Side-chain swaps in a nanobody against a LysR substrate-binding domain

The starting design is a 121-residue nanobody that sits against loops and strands of a LysR substrate-binding domain-containing protein from Secundilactobacillus paracollinoides. Every structure and binding effect described here is a computational prediction, not a measurement.

Target sequence: MTPTAAGRAILKEAQTIFTGVDAIKQIAEAQRGHAQVAFACLPCLNDWVIPNTLCQLRQSLPELAVSTTTANSGAIVDQVRADGVPFDIVIQDADDGQHRGVTYQPLFQDQYVLYVGRRSPLYGREMITYADVLAQPYIAYRDEFQTRNGGLTAMIAQRPRPNVQFRTDSLAVMKHLIASDDYVAFFPRYMSQQDSYLQSGAIQRLTVVDQPLTFTVSVVRRRQVALSSQETGVIENLEKVIRSAKLNPTDLKEGVPLSQN

Starting nanobody: QVQLVESGGGLVQAGGSLRLSCAASGFTFSINQMGWYRQAPGKQRELVAAILPDDSTYYADFVKGRFTISRGNAKNTVYLQMNSLSVEDTAVYYCATYYQPPGQPYAKKYWGQGTQVTVSS

Computed backbone of the complex, before any changes:
Amino acid sequence: MTPTAAGRAILKEAQTIFTGVDAIKQIAEAQRGHAQVAFACLPCLNDWVIPNTLCQLRQSLPELAVSTTTANSGAIVDQVRADGVPFDIVIQDADDGQHRGVTYQPLFQDQYVLYVGRRSPLYGREMITYADVLAQPYIAYRDEFQTRNGGLTAMIAQRPRPNVQFRTDSLAVMKHLIASDDYVAFFPRYMSQQDSYLQSGAIQRLTVVDQPLTFTVSVVRRRQVALSSQETGVIENLEKVIRSAKLNPTDLKEGVPLSQN
Amino acid sequence: QVQLVESGGGLVQAGGSLRLSCAASGFTFSINQMGWYRQAPGKQRELVAAILPDDSTYYADFVKGRFTISRGNAKNTVYLQMNSLSVEDTAVYYCATYYQPPGQPYAKKYWGQGTQVTVSS
């Protein structure tokens, strides 16, 4: 229960190592000669939301160097908590982040839809039930339905899990197999706005009416740590992309529209 | 606090009609999906009809042609018009919504207390 003297000494040395790693990173960034913002985001934002934001940043903040990475929501929150990045874009966790030293700033609310291809028996419908999904072979993204934390697994905790036949960490592999075979998978609805598979009809999106899979995409940041003007500028440009795409903004108070910011 | 209050149930003869109402409060009604479910004795609760924010509707196969879901956003009320009722429609009917409260990551299902519909032969 109480750490030994050896355990405390090891912890102190580990803290020194992490501080030194952070210092080395700062020196390397300073050698590049301009400000840099790094953040992590969900892989599904990379289809068009993040690229459009980077395009806008090239015009609005042309001197800013931006780097992005992808990870699942749990890993992203840990990076912000560990001071690896100043903020990240995530699906918001079940708690408010207080015990993890973070806070959430909502960006928009959306839902999962089911992607199906022409070989699926569900193709041609618009609305389905969760039972219809369970009858289909499913292709899962990474550890979906294997953990209790975050994402789709948490949303369906009270329901049977899909009939997972394959797993991959590639959204491109998922879409290809859905389009060419009878696999189905849940995808965020916002991705379908600029998806060539849906434009051609090779994939159709279906709404699940008895298990709406609604979620909030949020900025996660350390509590009580101010963002730089450059970091704020990145978030502002992201918000502009969200508004221009008419994604459903998060309503933090019932009956109060978000149109005034 | 989400609150759903059903009304309009009762006893009706086979072939008759009933109109159920569900008054909703505690959330933004117009942007959330509403649904009617039913639970017959000894059976699990099952979806009867749903209406989405864009007024698209879904009906379970057993309903086809007999029931109509609608809503009045000004009154925060969802309706189920039930025609050509049979004994097999006898059940407690529940209003439901999926709502995601501010600060919560996912939607939860909220239920009303239910209203009894009994169809006599």

Numbering runs sequentially along each chain and follows no antibody scheme. The binder's CDR2 rests on target M127 through L52, S56 and Y58, while Q33 in CDR1 hydrogen-bonds to the backbone of target V209. CDR3 spreads across target D210 to T216 and Q92 to A94, with its Y106 reaching target G151 and M155. Each candidate is made from the running best and compared with it.

Q: Binder Q100, in CDR3, hydrogen-bonds to target Q109 and T216 and leans on F215. Does Q100I weaken predicted binding?

A: No, it strengthens it. Isoleucine gives up the hydrogen bonds and lies against target Q109, T214 and F215. Elsewhere, binder I31 meets target P249 and binder L52 meets target T207. A nonpolar side chain probably suits the surface around F215 better than an amide does. This candidate becomes the running best.

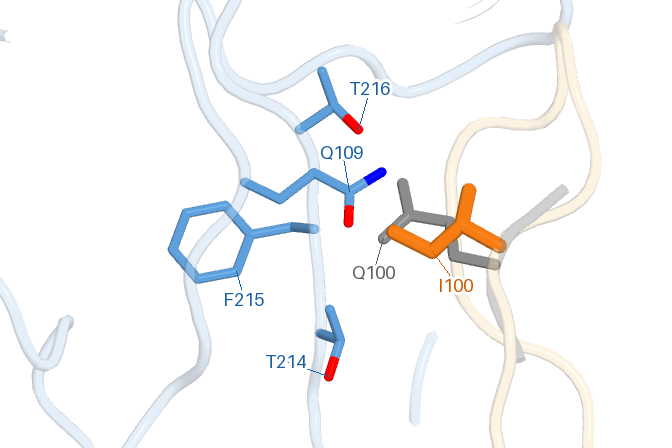
Q100I beside target Q109, T214, F215 and T216, with the old side chain gray, the new one orange and target residues blue. Each close-up shows one of several predicted models, with close polar atoms joined by dashes; the text counts only contacts that most of the models share.

Q: Binder I100 touches target Q109, T214 and F215, and P105, also in CDR3, touches target D93 and A94. Is modelled complex formation favoured or disfavoured by I100H with P105M?

A: Disfavoured. Histidine adds hydrogen bonds to target Q109 and T214, and the methionine backbone bonds to D95. However, the pose shifts and binder Y106 loses its hydrogen bond to target G151. The new polar contacts apparently fail to compensate, and either swap could be responsible.

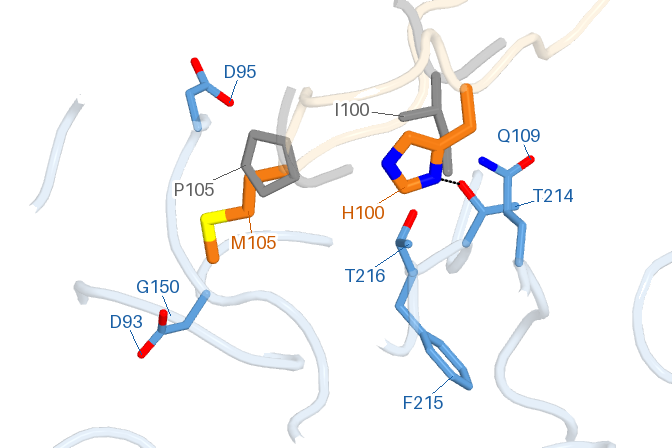
I100H and P105M with target D93, D95, Q109, T214 and F215.

Q: Binder M34 in CDR1 and P102 in CDR3 have no lasting contact with the target in the running best. Does M34F with P102I make the predicted association less stable?

A: Yes, it becomes less stable. Neither new residue engages the target, yet the binder shifts, separating its I31 from target P249 and loosening its Q33 against target V209. Position 34 usually faces a nanobody's core, so an indirect effect on loop shape is plausible.

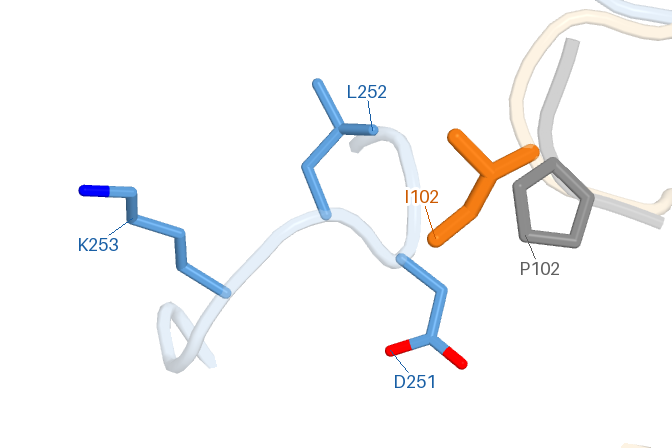
P102I near target D251, L252 and K253.

Q: Binder L52 in CDR2 rests on target M127 and T207, and binder P105 on target D93 and A94. Is L52N with P105L expected to make this a weaker binder?

A: Yes, much weaker. No reliable bound arrangement emerges, so there are no new contacts to read. Replacing leucine with a polar amide beside a methionine may be costly, but P105L could also contribute.

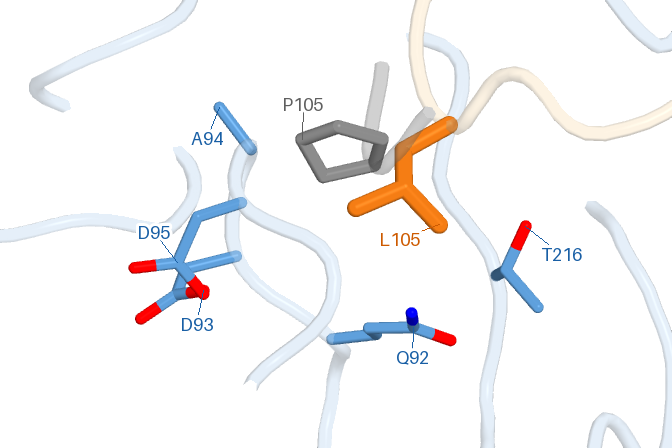
P105L with target Q92 to D95 and T216.

Q: Binder P105 still lies against target D93 and A94. Does P105N alone weaken predicted binding?

A: Yes, it does. Asparagine touches target Q92 and A94 in a shifted pose, and binder I31 and L52 lose target P249 and T207, respectively. Asparagine may hold this part of the loop less well than proline does.

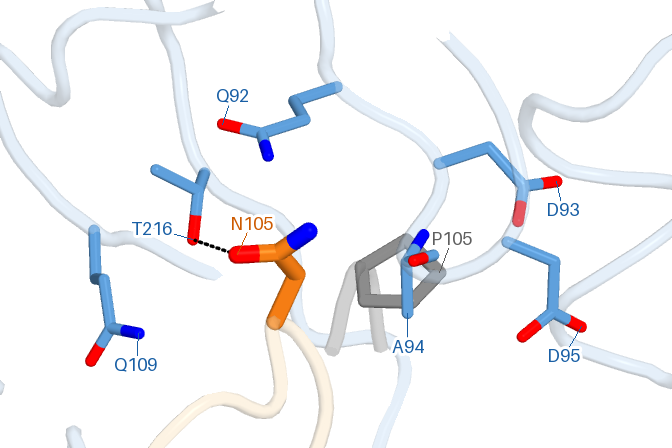
P105N among target Q92 to D95, Q109 and T216.

Q: Binder T28 in CDR1 grazes target D251, while binder G103 in CDR3 shares a backbone hydrogen bond with target D96. Is computed complex formation favoured or disfavoured by T28I with G103A?

A: Disfavoured. Isoleucine only brushes target E254, and alanine trades the D96 bond for faint contact with target Q92 and D95. The contacts with target P249 and T207 also go. Glycine may allow a backbone shape that alanine resists, although the paired swaps leave the cause open.

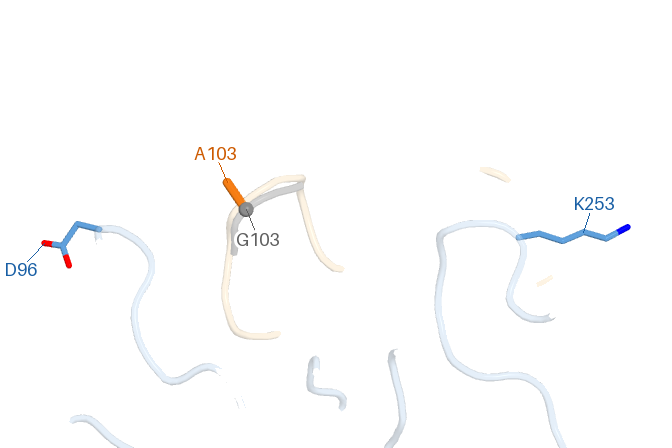
G103A with target D96 and K253.

Q: Binder Q104 in CDR3 makes only glancing contact with target D95. Does Q104V make the modelled association less stable?

A: Yes, it becomes less stable. Valine finds no consistent partner. Binder P105 gains hydrogen bonding to target T216, but close contacts with target P249, V209 and T207 disappear. A local gain in CDR3 seems to come at the expense of CDR1 and CDR2.

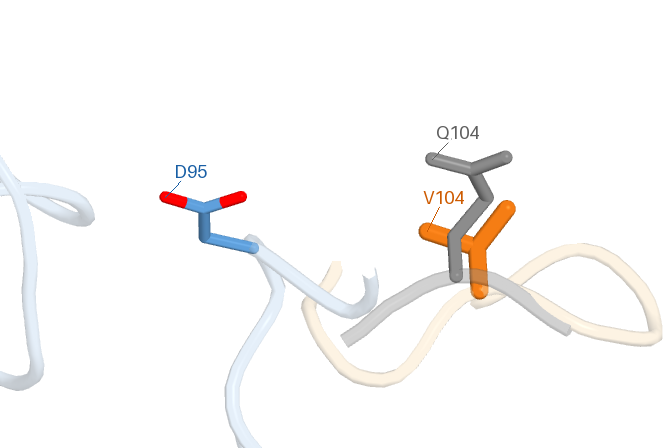
Q104V beside target D95.

Q: Binder I100 sits against target Q109, T214 and F215, while binder P102 has no regular partner. Is I100F with P102I predicted to make this a weaker binder?

A: Yes, far weaker. Phenylalanine keeps those neighbours and adds target L258 and a backbone bond to G255, while the new isoleucine meets target K253. Hydrogen bonds to target Q211 and T214 appear too, but the pose moves and packing against P249, V209 and T207 is lost. The ring may be too bulky, though P102I also belongs to an earlier losing pair.

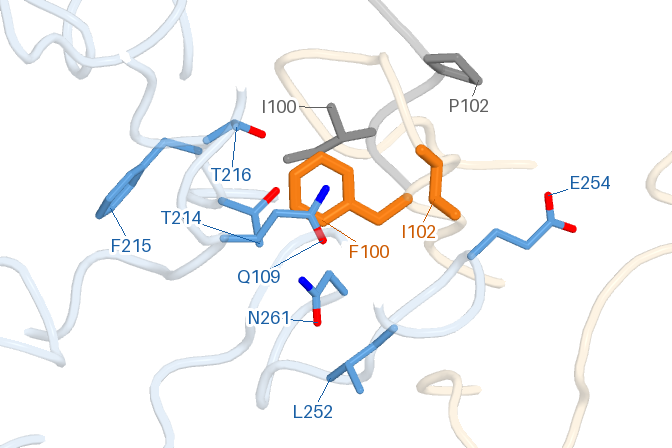
I100F and P102I with target Q109, T214, F215, L252 and E254.

Q: Binder L52 nestles against target M127 and T207. Does L52Y weaken computed binding?

A: Yes, severely. The candidate has no dependable placement on the target. A likely explanation is that this site fits a medium-sized nonpolar side chain and cannot take tyrosine's larger, hydroxyl-tipped ring.

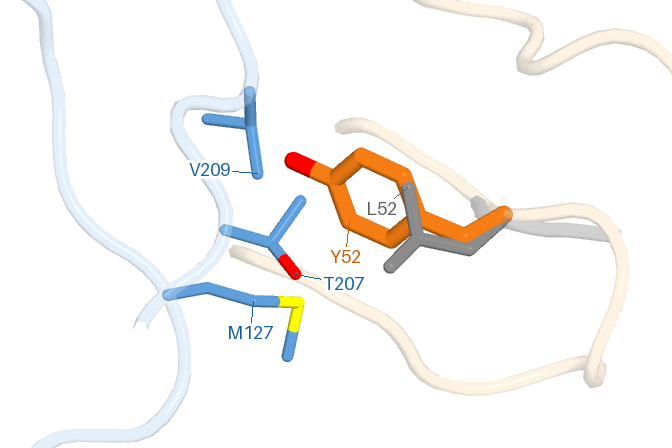
L52Y laid onto the earlier design's pose, with target M127, T207 and V209.

Q: In CDR3, binder Y98 touches target D210 and P212 and hydrogen-bonds to the D210 backbone, while binder K109 just reaches D210. Is predicted complex formation favoured or disfavoured by Y98I with K109Y?

A: Favoured. Both new side chains lie against target P212, and Y109 takes over the bond to the D210 backbone. Binder A107 also settles against target T214 with a backbone hydrogen bond. Relocating the tyrosine may let CDR3 lie closer along the target strand, but neither swap can be credited alone. Both enter the running best.

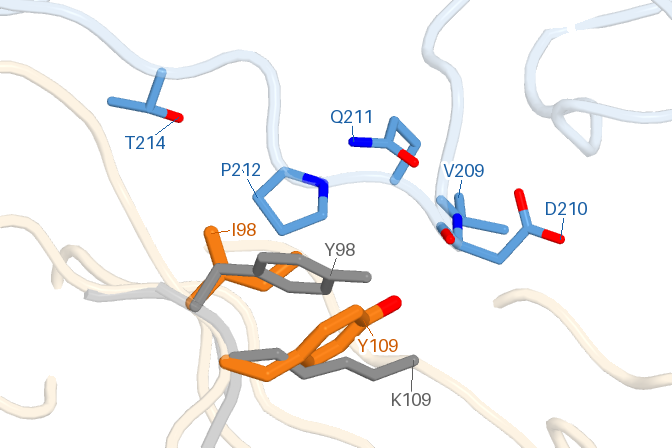
Y98I and K109Y along target V209 to P212 and T214.

Q: Binder G103 bonds to the backbone of target D96, and binder P105 now touches target Q92, D93 and A94. Does G103S with P105R make the computed association less stable?

A: Yes, much less stable. No trustworthy pose results, even though arginine might seem suited to the nearby target aspartates. Lost glycine flexibility or arginine's bulk could be responsible, and there are no contacts to settle the matter.

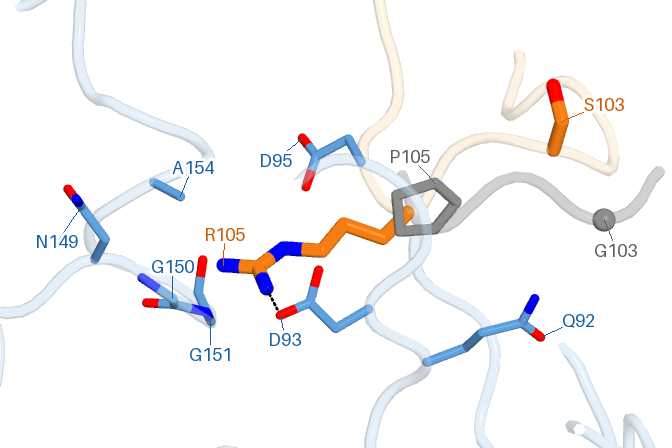
G103S and P105R with target Q92, D93, D95 and N149 to G151.

Q: Binder Y106 in CDR3 contacts target D93, G151, A154, M155 and F215, and hydrogen-bonds to the G151 backbone. Is Y106L expected to make this a weaker binder?

A: Yes, weaker. Leucine touches target A94, M155 and F215 but loses the rest, including the hydrogen bond. Nonpolar character alone seems insufficient here, where tyrosine offers both reach and a polar tip.

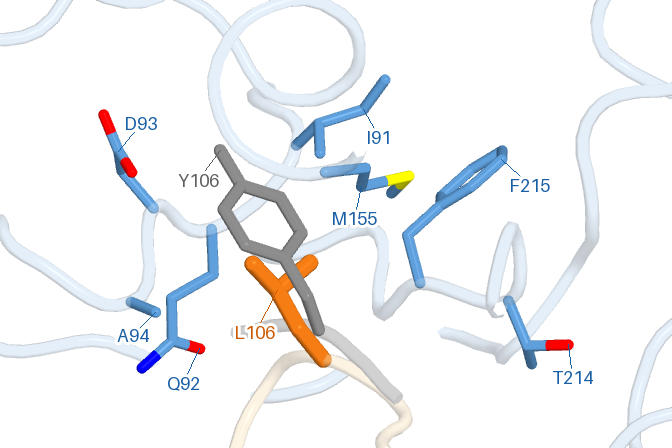
Y106L among target I91 to A94, M155 and F215.

Q: Binder I100 rests on target Q109, T214 and F215, and binder P105 on target Q92, D93 and A94. Does I100L with P105A weaken modelled binding?

A: No, it strengthens it. Leucine keeps the same partners. Alanine retains target Q92 and D93, and both its backbone and that of binder Q104 hydrogen-bond to target T216. Binder Y106 picks up target A94. The small alanine may ease the loop against the strand, or leucine may simply fit better. Both swaps join the running best.

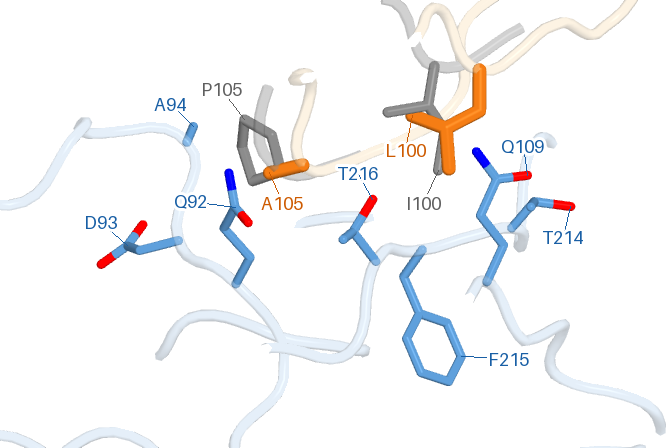
I100L and P105A with target Q92 to A94, Q109 and T214 to T216.

Q: Binder L100 covers target Q109, T214 and F215. Is predicted complex formation favoured or disfavoured by L100T?

A: Strongly disfavoured. Threonine only skims target Q109 and T214 and loses F215. It is probably too short and too polar to cover this patch.

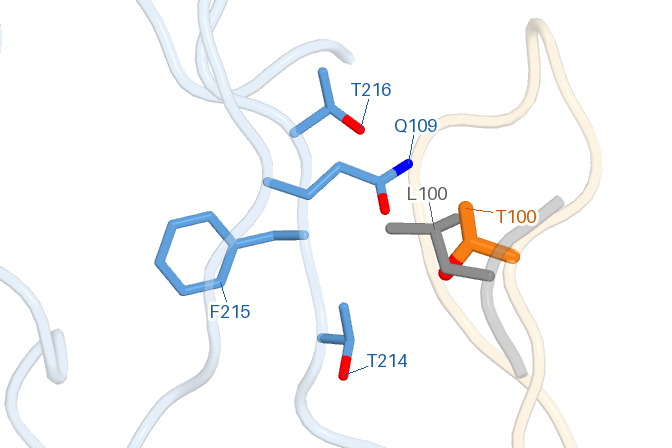
L100T beside target Q109, T214, F215 and T216.

Q: Binder D54 in CDR2 grazes target S259, while binder Y109 lies on target P212 and bonds to the D210 backbone. Does D54S with Y109T make the modelled association less stable?

A: No, stability is about the same. Serine has no persistent contact, and threonine loses the hydrogen bond and only brushes target P212. The tyrosine's contacts therefore look dispensable, unless D54S offsets their loss. The running best keeps D54 and Y109.

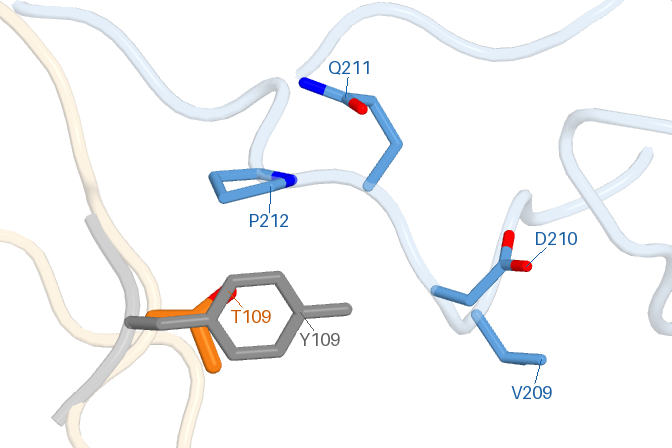
Y109T with target V209 to P212.

Q: Binder A105 touches target Q92 and D93 and shares a backbone hydrogen bond with T216. Is A105Y predicted to make this a weaker binder?

A: Yes, weaker. Tyrosine keeps all of these and adds target A94, so the contacts do not explain the loss. Its bulk may strain the loop.

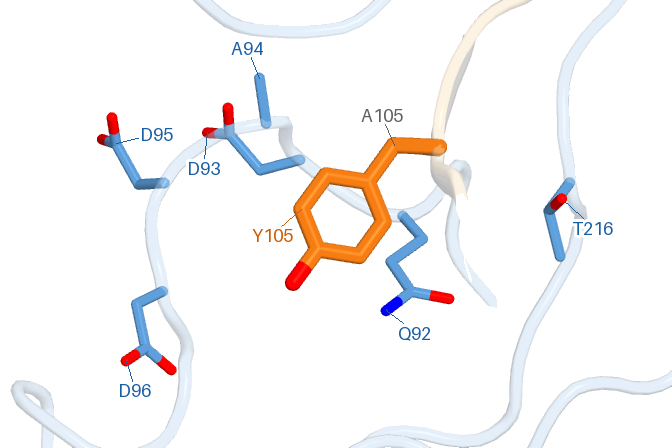
A105Y beside target Q92 to D96 and T216.

The best design overall carries Y98I, Q100L, P105A and K109Y. It is predicted to bind far better than the starting design, and its interface is modelled with confidence.

Final nanobody: QVQLVESGGGLVQAGGSLRLSCAASGFTFSINQMGWYRQAPGKQRELVAAILPDDSTYYADFVKGRFTISRGNAKNTVYLQMNSLSVEDTAVYYCATIYLPPGQAYAKYYWGQGTQVTVSS

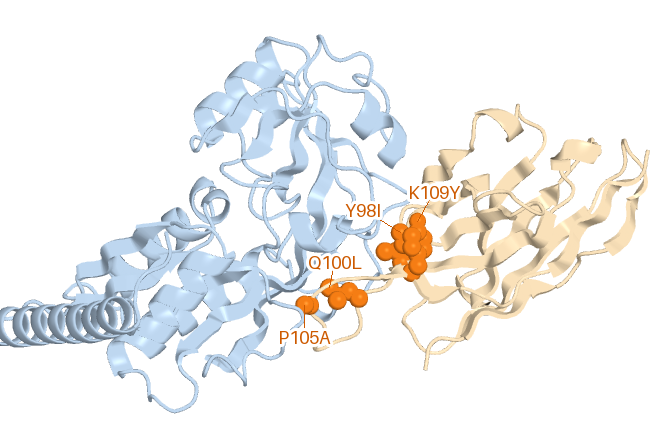
The whole final complex, with the target pale blue, the binder pale orange and side chains that differ from the start as orange spheres.

The predictions favour a binder whose CDR3 lies closely along target P212 to T216, with backbone hydrogen bonds to T214 and T216. Binder position 100 does best with leucine or isoleucine against target F215. Glutamine is poorer, threonine is far poorer, and histidine and phenylalanine appear only in losing pairs. Position 106 prefers tyrosine to leucine, probably because it both covers target M155 and F215 and bonds to G151. Position 105 favours a compact residue, proline or, alongside L100, alanine. Binder I98 and Y109 help as a pair at target P212, although position 109 appears tolerant.

Outside CDR3, the predictions favour keeping leucine at binder position 52 against target M127 and T207. Binder Q33, S56 and Y58 support that side of the interface but are untested. Avoid tyrosine at 52 and asparagine or large side chains at 105, and be cautious about replacing G103, since both pairs that do so lose. Above all, avoid gaining local contacts at the cost of those CDR1 and CDR2 make with target P249, V209 and T207, a trade that repeatedly accompanies weaker predicted binding.